The target was a bacterial protein containing a DUF2513 domain. Its site combined helical surface with loops rich in acidic residues. The binder was an antibody Fv with a heavy chain (HC) and a light chain (LC). All structures and binding effects here were a structure prediction model's estimates, not measurements.

Target: MQRDMDLCRKILQVIEGGNDRPHTIGVTDLGEDEAFNVTQETLNYHVKLLIQADLVNSSGTLVRGIPVVRGLTWKGHDFVESSRNQGLWEKAKQTVKEKTGGLTLELLSAALASVAKKALGIDD

Starting design: VH: QVQLQQSGPELVRPGVSVKISCKGSGYTFTDHDMHWVKQSHAESLEWIGVINPGKGTINYNQKFKDKATMTVDISSSTAYLELARLTSEDSAIYYCARAIGKTYIARYWGQGTLVTVSS VL: DIVMTQTPKFLLVSAGDKVTITCKASQSIGRKLTWYQQKPGQSPKLLIYYAEVRFTGVPDRFTGSGYGTDFTFTISTVQAEDLAVYFCQQIYSFPLTFGGGTKVEIK

Backbone model:
């Protein structure tokens, strides 16, 4: 099963939006209504990867074989914020794919920082 | 496919009560909260409340606490909204809306039930 | 109760125009805001939740943004089928209040 970076970004946005006072919501609740338009297996795979990448907090407790999500890590918040602009997101993906032939979260984070600096006129 | 089928239009006299039904199909009824919404005008939506069919918990908008009663029948997968002692101000379209799970995000809406209170 | 002030109430635009609608909450609601579209004679339809997340199948021309009290909904290039009333709703605390709606007409 291949990693889908657009799905990763959407999952992180949904966790951010659902994970505040007064209530935390499980990502799996949103899978049932095709909110992500993927299989439950695909959704669970990406949630586990985001936990492994230290973007998502997990309690370590499993419900139906799925880790309970407790919110974003600091790194997860930074990723969501840097990728929030759709235009910058698409440009970052394009840049990384053209230069390396593949997408990783580390390379996307670096590309997003570079694109943001260029847009601000910091690096000429 | 998920469907919410509401009961037909009601034309009633002032002071009478009416009970609107909303039958859910294509999903597990107890896994999703049911909301009710009043539309008095094309540009006026008001949240009436939410009922959890599994646990039976109910939260009303205080404005509707003495007007509306929400119930469910799990065996028929049907939610009900009862409106008491109707006045002309209760004339509106009433929607049921199914949430995405236990979120407050309304994914599916019934077709609406027109209630007309004639003088 | 959290008051949602939605502006403008009415827009008359041409196909291809950009439409911008705002909702202001009377207190912070984080990102707990939903946008609905209601076409004439139809039930409301979910477009955007958590202020910025497009629901599956919603075209890219519909976008949302905002945090706290100030929220924006945009149609980048309006089309004839976008003729509708648009509503925001806060989903932060009960009662889950709606904005007053924005009627968009296409000339």
């Amino acid at each position: 099963m291949q990693r889908d970076m657009d799905l990763c970004r959407k999952i992180l946005q949904v966790i951010e939006g659902g994970n505040d006072r007064p209530h935390t919501i499980g990502v799996t609740d949103l899978g049932e209504d095709e909110a992500f338009n993927v299989t439950q297996e695909t959704l669970n795979y990406h949630v586990k990867l985001l936990i492994q990448a230290d973007l998502v907090n997990s309690s370590g407790t499993l419900v139906r074989g799925i880790p309970v999500v407790r919110g974003l890590t600091w790194k997860g918040h930074d990723f969501v914020e840097s990728s929030r602009n759709q235009g910058l997101w698409e440009k970052a993906k394009q840049t990384v794919k053209e230069k390396t032939g593949g997408l990783t979260l580390e390379l996307l984070s670096a590309a997003l920082a570079s694109v943001a600096k260029k847009a601000l006129g910091i690096d000429d | 496919q998920v469907q919410l089928q509401q009961s037909g239009p009601e034309l009633v006299r002032p002071g009478v009560s009416v009970k609107i039904s909303c039958k859910g199909s294509g999903y597990t009824f107890t896994d999703h909260d049911m909301h009710w919404v009043k539309q008095s005008h094309a540009e006026s939506l008001e949240w009436i409340g939410v009922i959890n069919p599994g646990k039976g918990t109910i939260n009303y908008n205080q404005k509707f606490k003495d007007k509306a009663t929400m119930t469910v029948d799990i065996s028929s997968s049907t939610a009900y909204l009862e409106l008491a002692r109707l006045t002309s101000e209760d004339s509106a379209i009433y929607y049921c809306a199914r949430a995405i799970g236990k979120t407050y995000i309304a994914r599916y809406w019934g077709q609406g039930t027109l209630v007309t209170v004639s003088s | 109760d959290i008051v949602m002030t939605q502006t403008p109430k009415f827009l008359l635009v041409s196909a291809g125009d950009k439409v911008t609608i705002t909702c202001k909450a009377s207190q912070s609601i984080g990102r707990k805001l939903t946008w609905y579209q209601q076409k004439p004679g139809q039930s409301p339809k979910l477009l955007i939740y958590y202020a910025e997340v497009r629901f599956t199948g919603v075209p890219d021309r519909f976008t949302g943004s905002g945090y706290g009290t100030d929220f924006t909904f945009t149609i980048s290039t309006v089309q004839a089928e976008d003729l509708a009333v648009y509503f925001c709703q806060q989903i932060y605390s009960f009662p889950l209040t709606f904005g007053g709606g924005t009627k968009v007409e296409i000339k």

Each chain is numbered sequentially, and residues without HC or LC belong to the target.

In round 1, with HC isoleucine 100 to arginine, HC arginine 107 to phenylalanine and LC arginine 54 to leucine, the predicted association deteriorated sharply. HC Ile100, in CDR-H3, had rested against Leu30 and Asp33, while the original arginines grazed the target. No reliable pose emerged, leaving the cause unresolved.

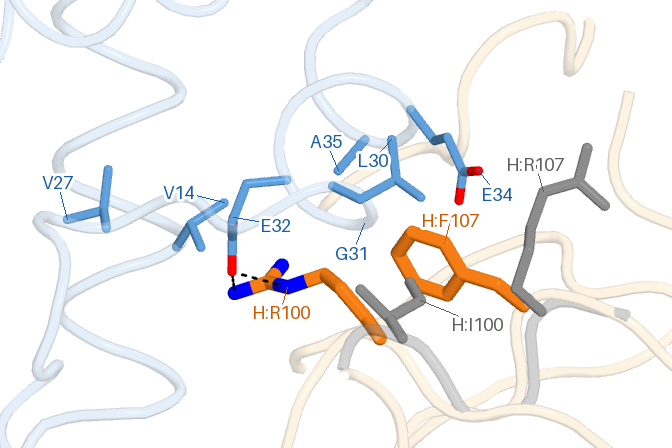
HC isoleucine 100 to arginine and arginine 107 to phenylalanine near Leu30 and Glu34, with old side chains gray, new ones orange and target residues blue. Only one of the repeated predictions is pictured each time, with dashes for its possible hydrogen bonds; the text goes by what most predictions agree on, which may be fewer bonds.

In round 2, LC threonine 56 to alanine and LC phenylalanine 94 to aspartate were expected to improve binding. LC Thr56, in CDR-L2, had hydrogen-bonded to the backbone of Glu34 and Ala35. Alanine bonded backbone to backbone with Ala35 and nestled against Ala35, Phe36 and Asn37, perhaps because a smaller residue fitted this loop better. LC residue 94 made no lasting contact either way. Both mutations entered the working design.

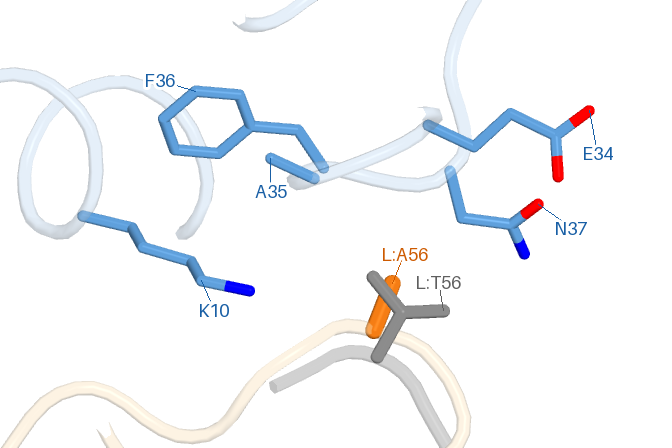
LC threonine 56 to alanine, with Ala35, Phe36 and Asn37.

In round 3, HC isoleucine 105 to serine and LC phenylalanine 55 to methionine made the modelled interaction much weaker than the working design's. LC residue 55 moved from Ala35 to Glu34, and both HC Thr103 and HC residue 105 lost touch with Ile25, suggesting a loss of nonpolar packing.

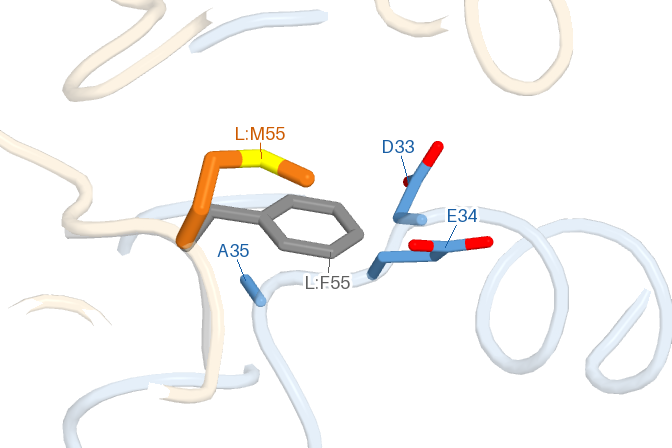
LC phenylalanine 55 to methionine, with Glu34 and Ala35.

In round 4, as a result of LC tyrosine 49 to alanine and LC phenylalanine 55 to leucine, predicted affinity fell steeply. Framework residue LC 49 left Val14, LC residue 55 left Ala35, and both met Phe36 in a shifted pose. Shrinking both may have removed too much support.

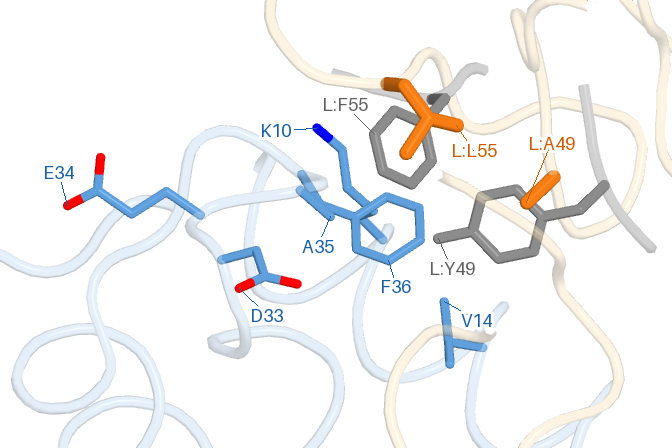
LC tyrosine 49 to alanine and phenylalanine 55 to leucine, with Val14, Ala35 and Phe36.

In round 5, adding HC lysine 102 to isoleucine, LC glutamate 52 to serine and LC phenylalanine 55 to tyrosine was predicted to make binding far weaker. No dependable pose remained. Serine could not reproduce the salt bridge from LC Glu52 to Arg84, one possible cause.

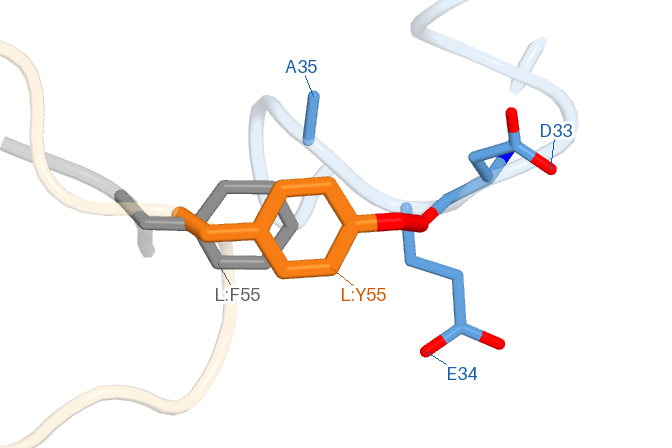
LC phenylalanine 55 to tyrosine, with Asp33, Glu34 and Ala35.

In round 6, upon mutation of HC tyrosine 104 to glycine, LC tyrosine 49 to leucine and LC phenylalanine 55 to leucine, the modelled complex formed more readily. LC Leu49 only brushed Val14, LC Leu55 stayed on Ala35, and HC residue 104 remained out of contact. HC Arg98 and HC Arg107 switched from Asp33 to Glu34. Compared with round 4, leucine at LC 49 may have preserved support that alanine could not. All three mutations were kept.

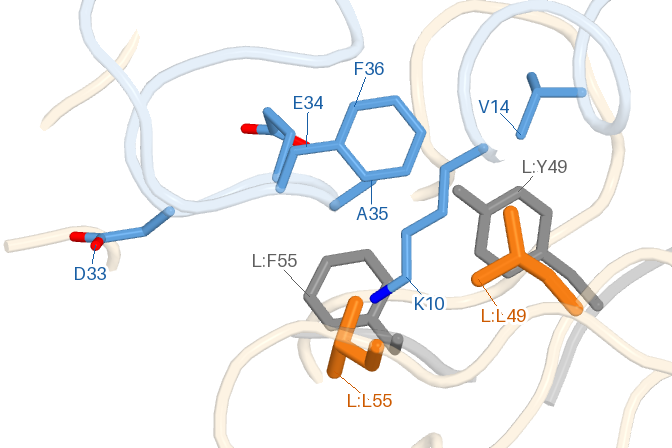
LC tyrosine 49 and phenylalanine 55 to leucine, with Val14, Glu34 and Ala35.

In round 7, with LC arginine 31 to lysine, LC isoleucine 91 to proline and LC tyrosine 92 to phenylalanine, the computed association deteriorated. Lysine retained the CDR-L1 salt bridge to Glu16 but lost arginine's packing against Arg84. The new CDR-L3 residues merely skimmed the His23 loop, so the contacts offered little explanation.

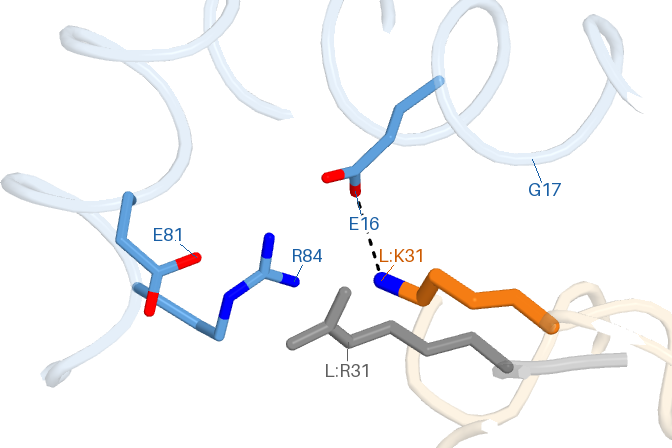
LC arginine 31 to lysine, with Glu16 and Arg84.

In round 8, LC glutamate 52 to threonine and LC leucine 55 to methionine were expected to weaken binding. Methionine still touched Ala35, but threonine gave up Gln13 and the Arg84 salt bridge. That attraction may have outweighed the glutamate's repulsion from nearby Glu16.

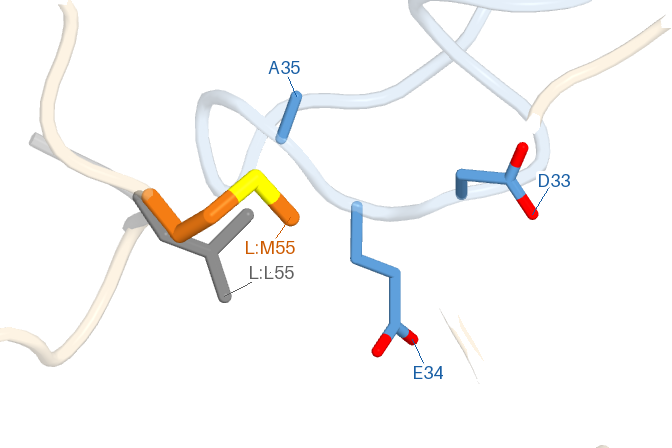
LC leucine 55 to methionine, with Glu34 and Ala35.

In round 9, HC glycine 101 to lysine and LC serine 93 to glutamate made the predicted interaction weaker than the working design's. Lysine lay against Asp29, which glycine had scarcely reached, and HC Ile100 moved from Asp29 to Leu30. LC residue 93 stayed out of contact. These changes did not account for the decline.

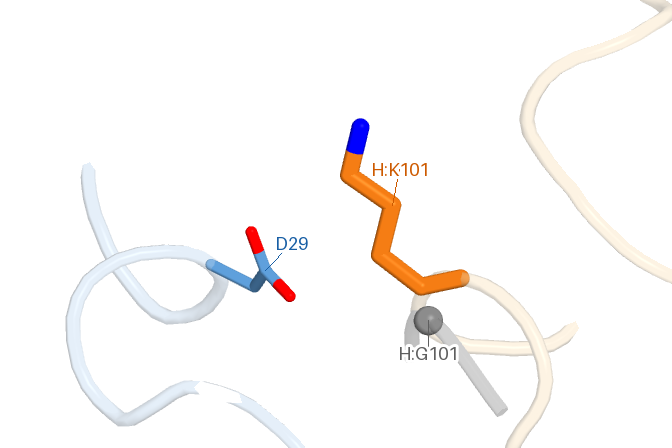
HC glycine 101 to lysine, with Asp29.

In round 10, as a result of LC leucine 55 to phenylalanine and LC leucine 96 to isoleucine, computed affinity decreased. The restored ring touched Asp33 as well as Ala35, while LC residue 96 remained unengaged. HC Arg98 and HC Arg107 returned from Glu34 to Asp33, suggesting that leucine at LC 55 helped sustain the Glu34 arrangement.

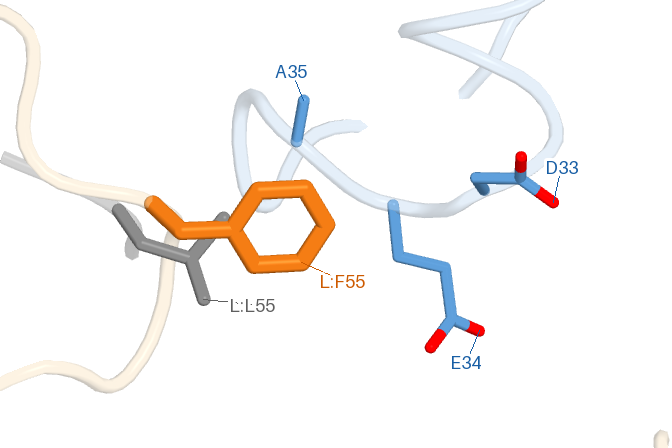
LC leucine 55 to phenylalanine, with Asp33, Glu34 and Ala35.

In round 11, adding HC glycine 101 to lysine, HC glycine 104 to tyrosine and LC tyrosine 50 to threonine was predicted to make binding tighter. LC Tyr50 had covered Val14, Gly17, Gly18 and Ile25, whereas threonine touched only Gly17. However, HC Tyr104 now met His23, HC Ile105 met Ile25, HC Lys101 met Asp29, and HC Tyr108 hydrogen-bonded to Asp33. Removing the LC ring may have let CDR-H3 settle in, though no mutation was tested alone. All three were carried forward.

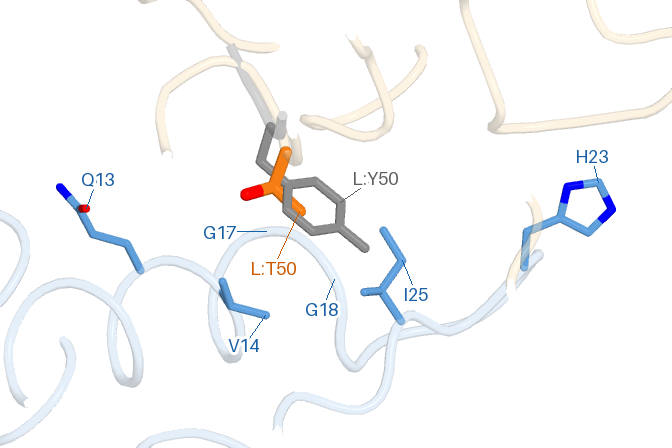
LC tyrosine 50 to threonine, with Val14, Gly17, Gly18 and Ile25.

In round 12, upon mutation of LC leucine 49 to tyrosine and LC aspartate 94 to isoleucine, the modelled complex formed far less readily. Tyrosine added Val14 and Ala35 to leucine's contact with Leu30, but HC Ile100 lost Asp29. Isoleucine lacked aspartate's faint touch on His23, and LC Ile91 lost its backbone hydrogen bond there. The bulkier ring may have disturbed neighboring loops.

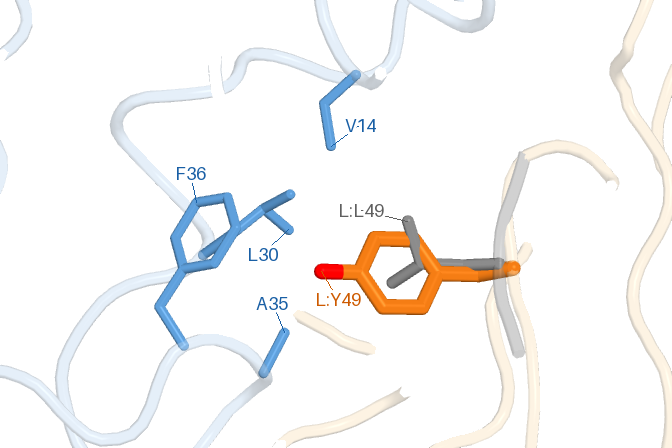
LC leucine 49 to tyrosine, with Val14, Leu30 and Ala35.

In round 13, with HC isoleucine 100 to histidine, HC lysine 101 to phenylalanine and LC isoleucine 91 to tyrosine, the predicted association deteriorated severely, leaving no trustworthy pose. HC Ile100 had fitted against Asp29, Leu30 and Glu34. As in round 1, a larger, more polar replacement may have suited that spot poorly.

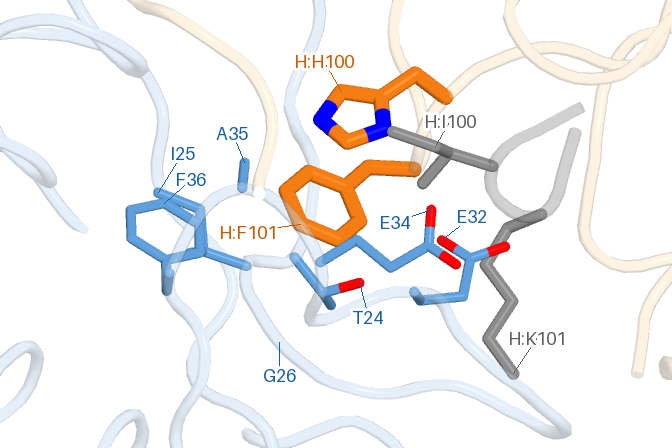
HC isoleucine 100 to histidine and lysine 101 to phenylalanine, with Ile25 and Glu34.

In round 14, LC arginine 31 to isoleucine, LC lysine 32 to serine and LC isoleucine 91 to tyrosine were expected to weaken binding greatly. The pose became uncertain. Neutral residues could not replace the salt bridges from LC Arg31 to Glu16 and LC Lys32 to Asp20, although LC Tyr91, shared with round 13, could also have been responsible.

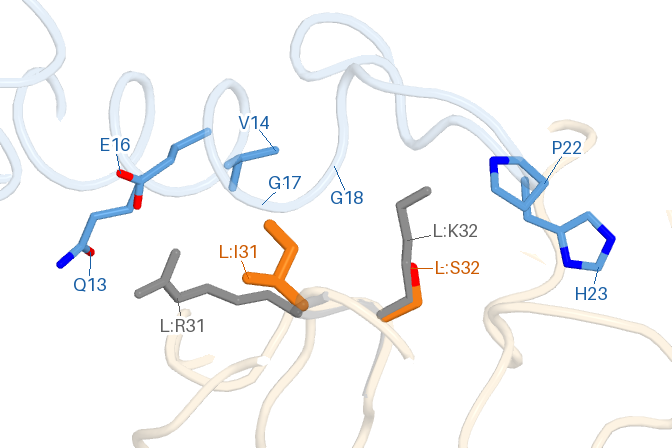
LC arginine 31 to isoleucine and lysine 32 to serine, overlaid on the earlier design's pose, with Glu16, Gly18 and Pro22.

In round 15, HC alanine 99 to valine and LC arginine 54 to asparagine left the predicted interaction about as strong as the working design's. Valine lost only a marginal contact with Glu34. LC residue 54 still bonded to Lys10 through its backbone, which probably explained the tolerance. Neither mutation was kept.

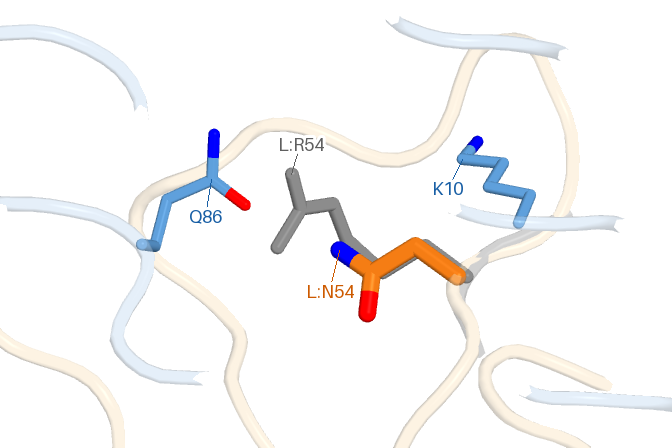
LC arginine 54 to asparagine, with Lys10 and Gln86.

In round 16, as a result of HC arginine 107 to glycine and LC tyrosine 92 to glutamate, predicted affinity decreased. Glycine lost arginine's hydrogen bonds to the Asp33 and Glu34 backbone, and glutamate lost tyrosine's contacts with Pro22 and His23. The hold on both target loops presumably loosened.

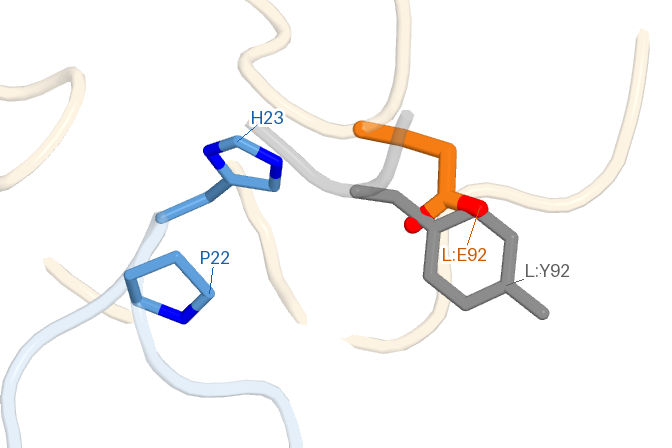
LC tyrosine 92 to glutamate, with Pro22 and His23.

The design from round 11 was the best overall, with a confidently modelled interface and far better predicted binding than the start.

Final design: VH: QVQLQQSGPELVRPGVSVKISCKGSGYTFTDHDMHWVKQSHAESLEWIGVINPGKGTINYNQKFKDKATMTVDISSSTAYLELARLTSEDSAIYYCARAIKKTYIARYWGQGTLVTVSS VL: DIVMTQTPKFLLVSAGDKVTITCKASQSIGRKLTWYQQKPGQSPKLLILTAEVRLAGVPDRFTGSGYGTDFTFTISTVQAEDLAVYFCQQIYSDPLTFGGGTKVEIK

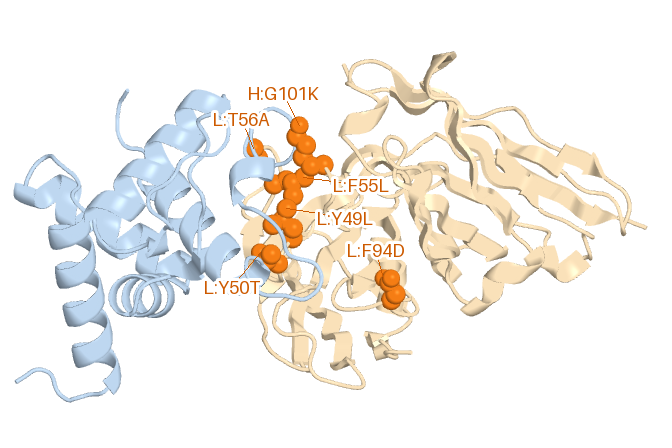
The final complex, with the target pale blue, the binder pale orange and side chains differing from the start as orange spheres.

Because mutations came in groups, each preference remained an inference. The predictions favored complementary charges: basic residues at LC 31, LC 32 and HC 98 facing Glu16, Asp20 and Glu34, and glutamate at LC 52 facing Arg84. They favored HC Arg107 and HC Tyr108 as hydrogen-bond donors to the acidic loop, isoleucines at HC 100 and HC 105 against Leu30 and Ile25, and tyrosines at HC 104 and LC 92 beside His23 and Pro22. In and around CDR-L2, they preferred modest side chains: leucine at LC 49 and LC 55, threonine at LC 50 and alanine at LC 56. Changes to avoid included removing those charges, placing large polar residues at HC 100 or LC 91, and restoring aromatic rings at LC 49 or LC 55.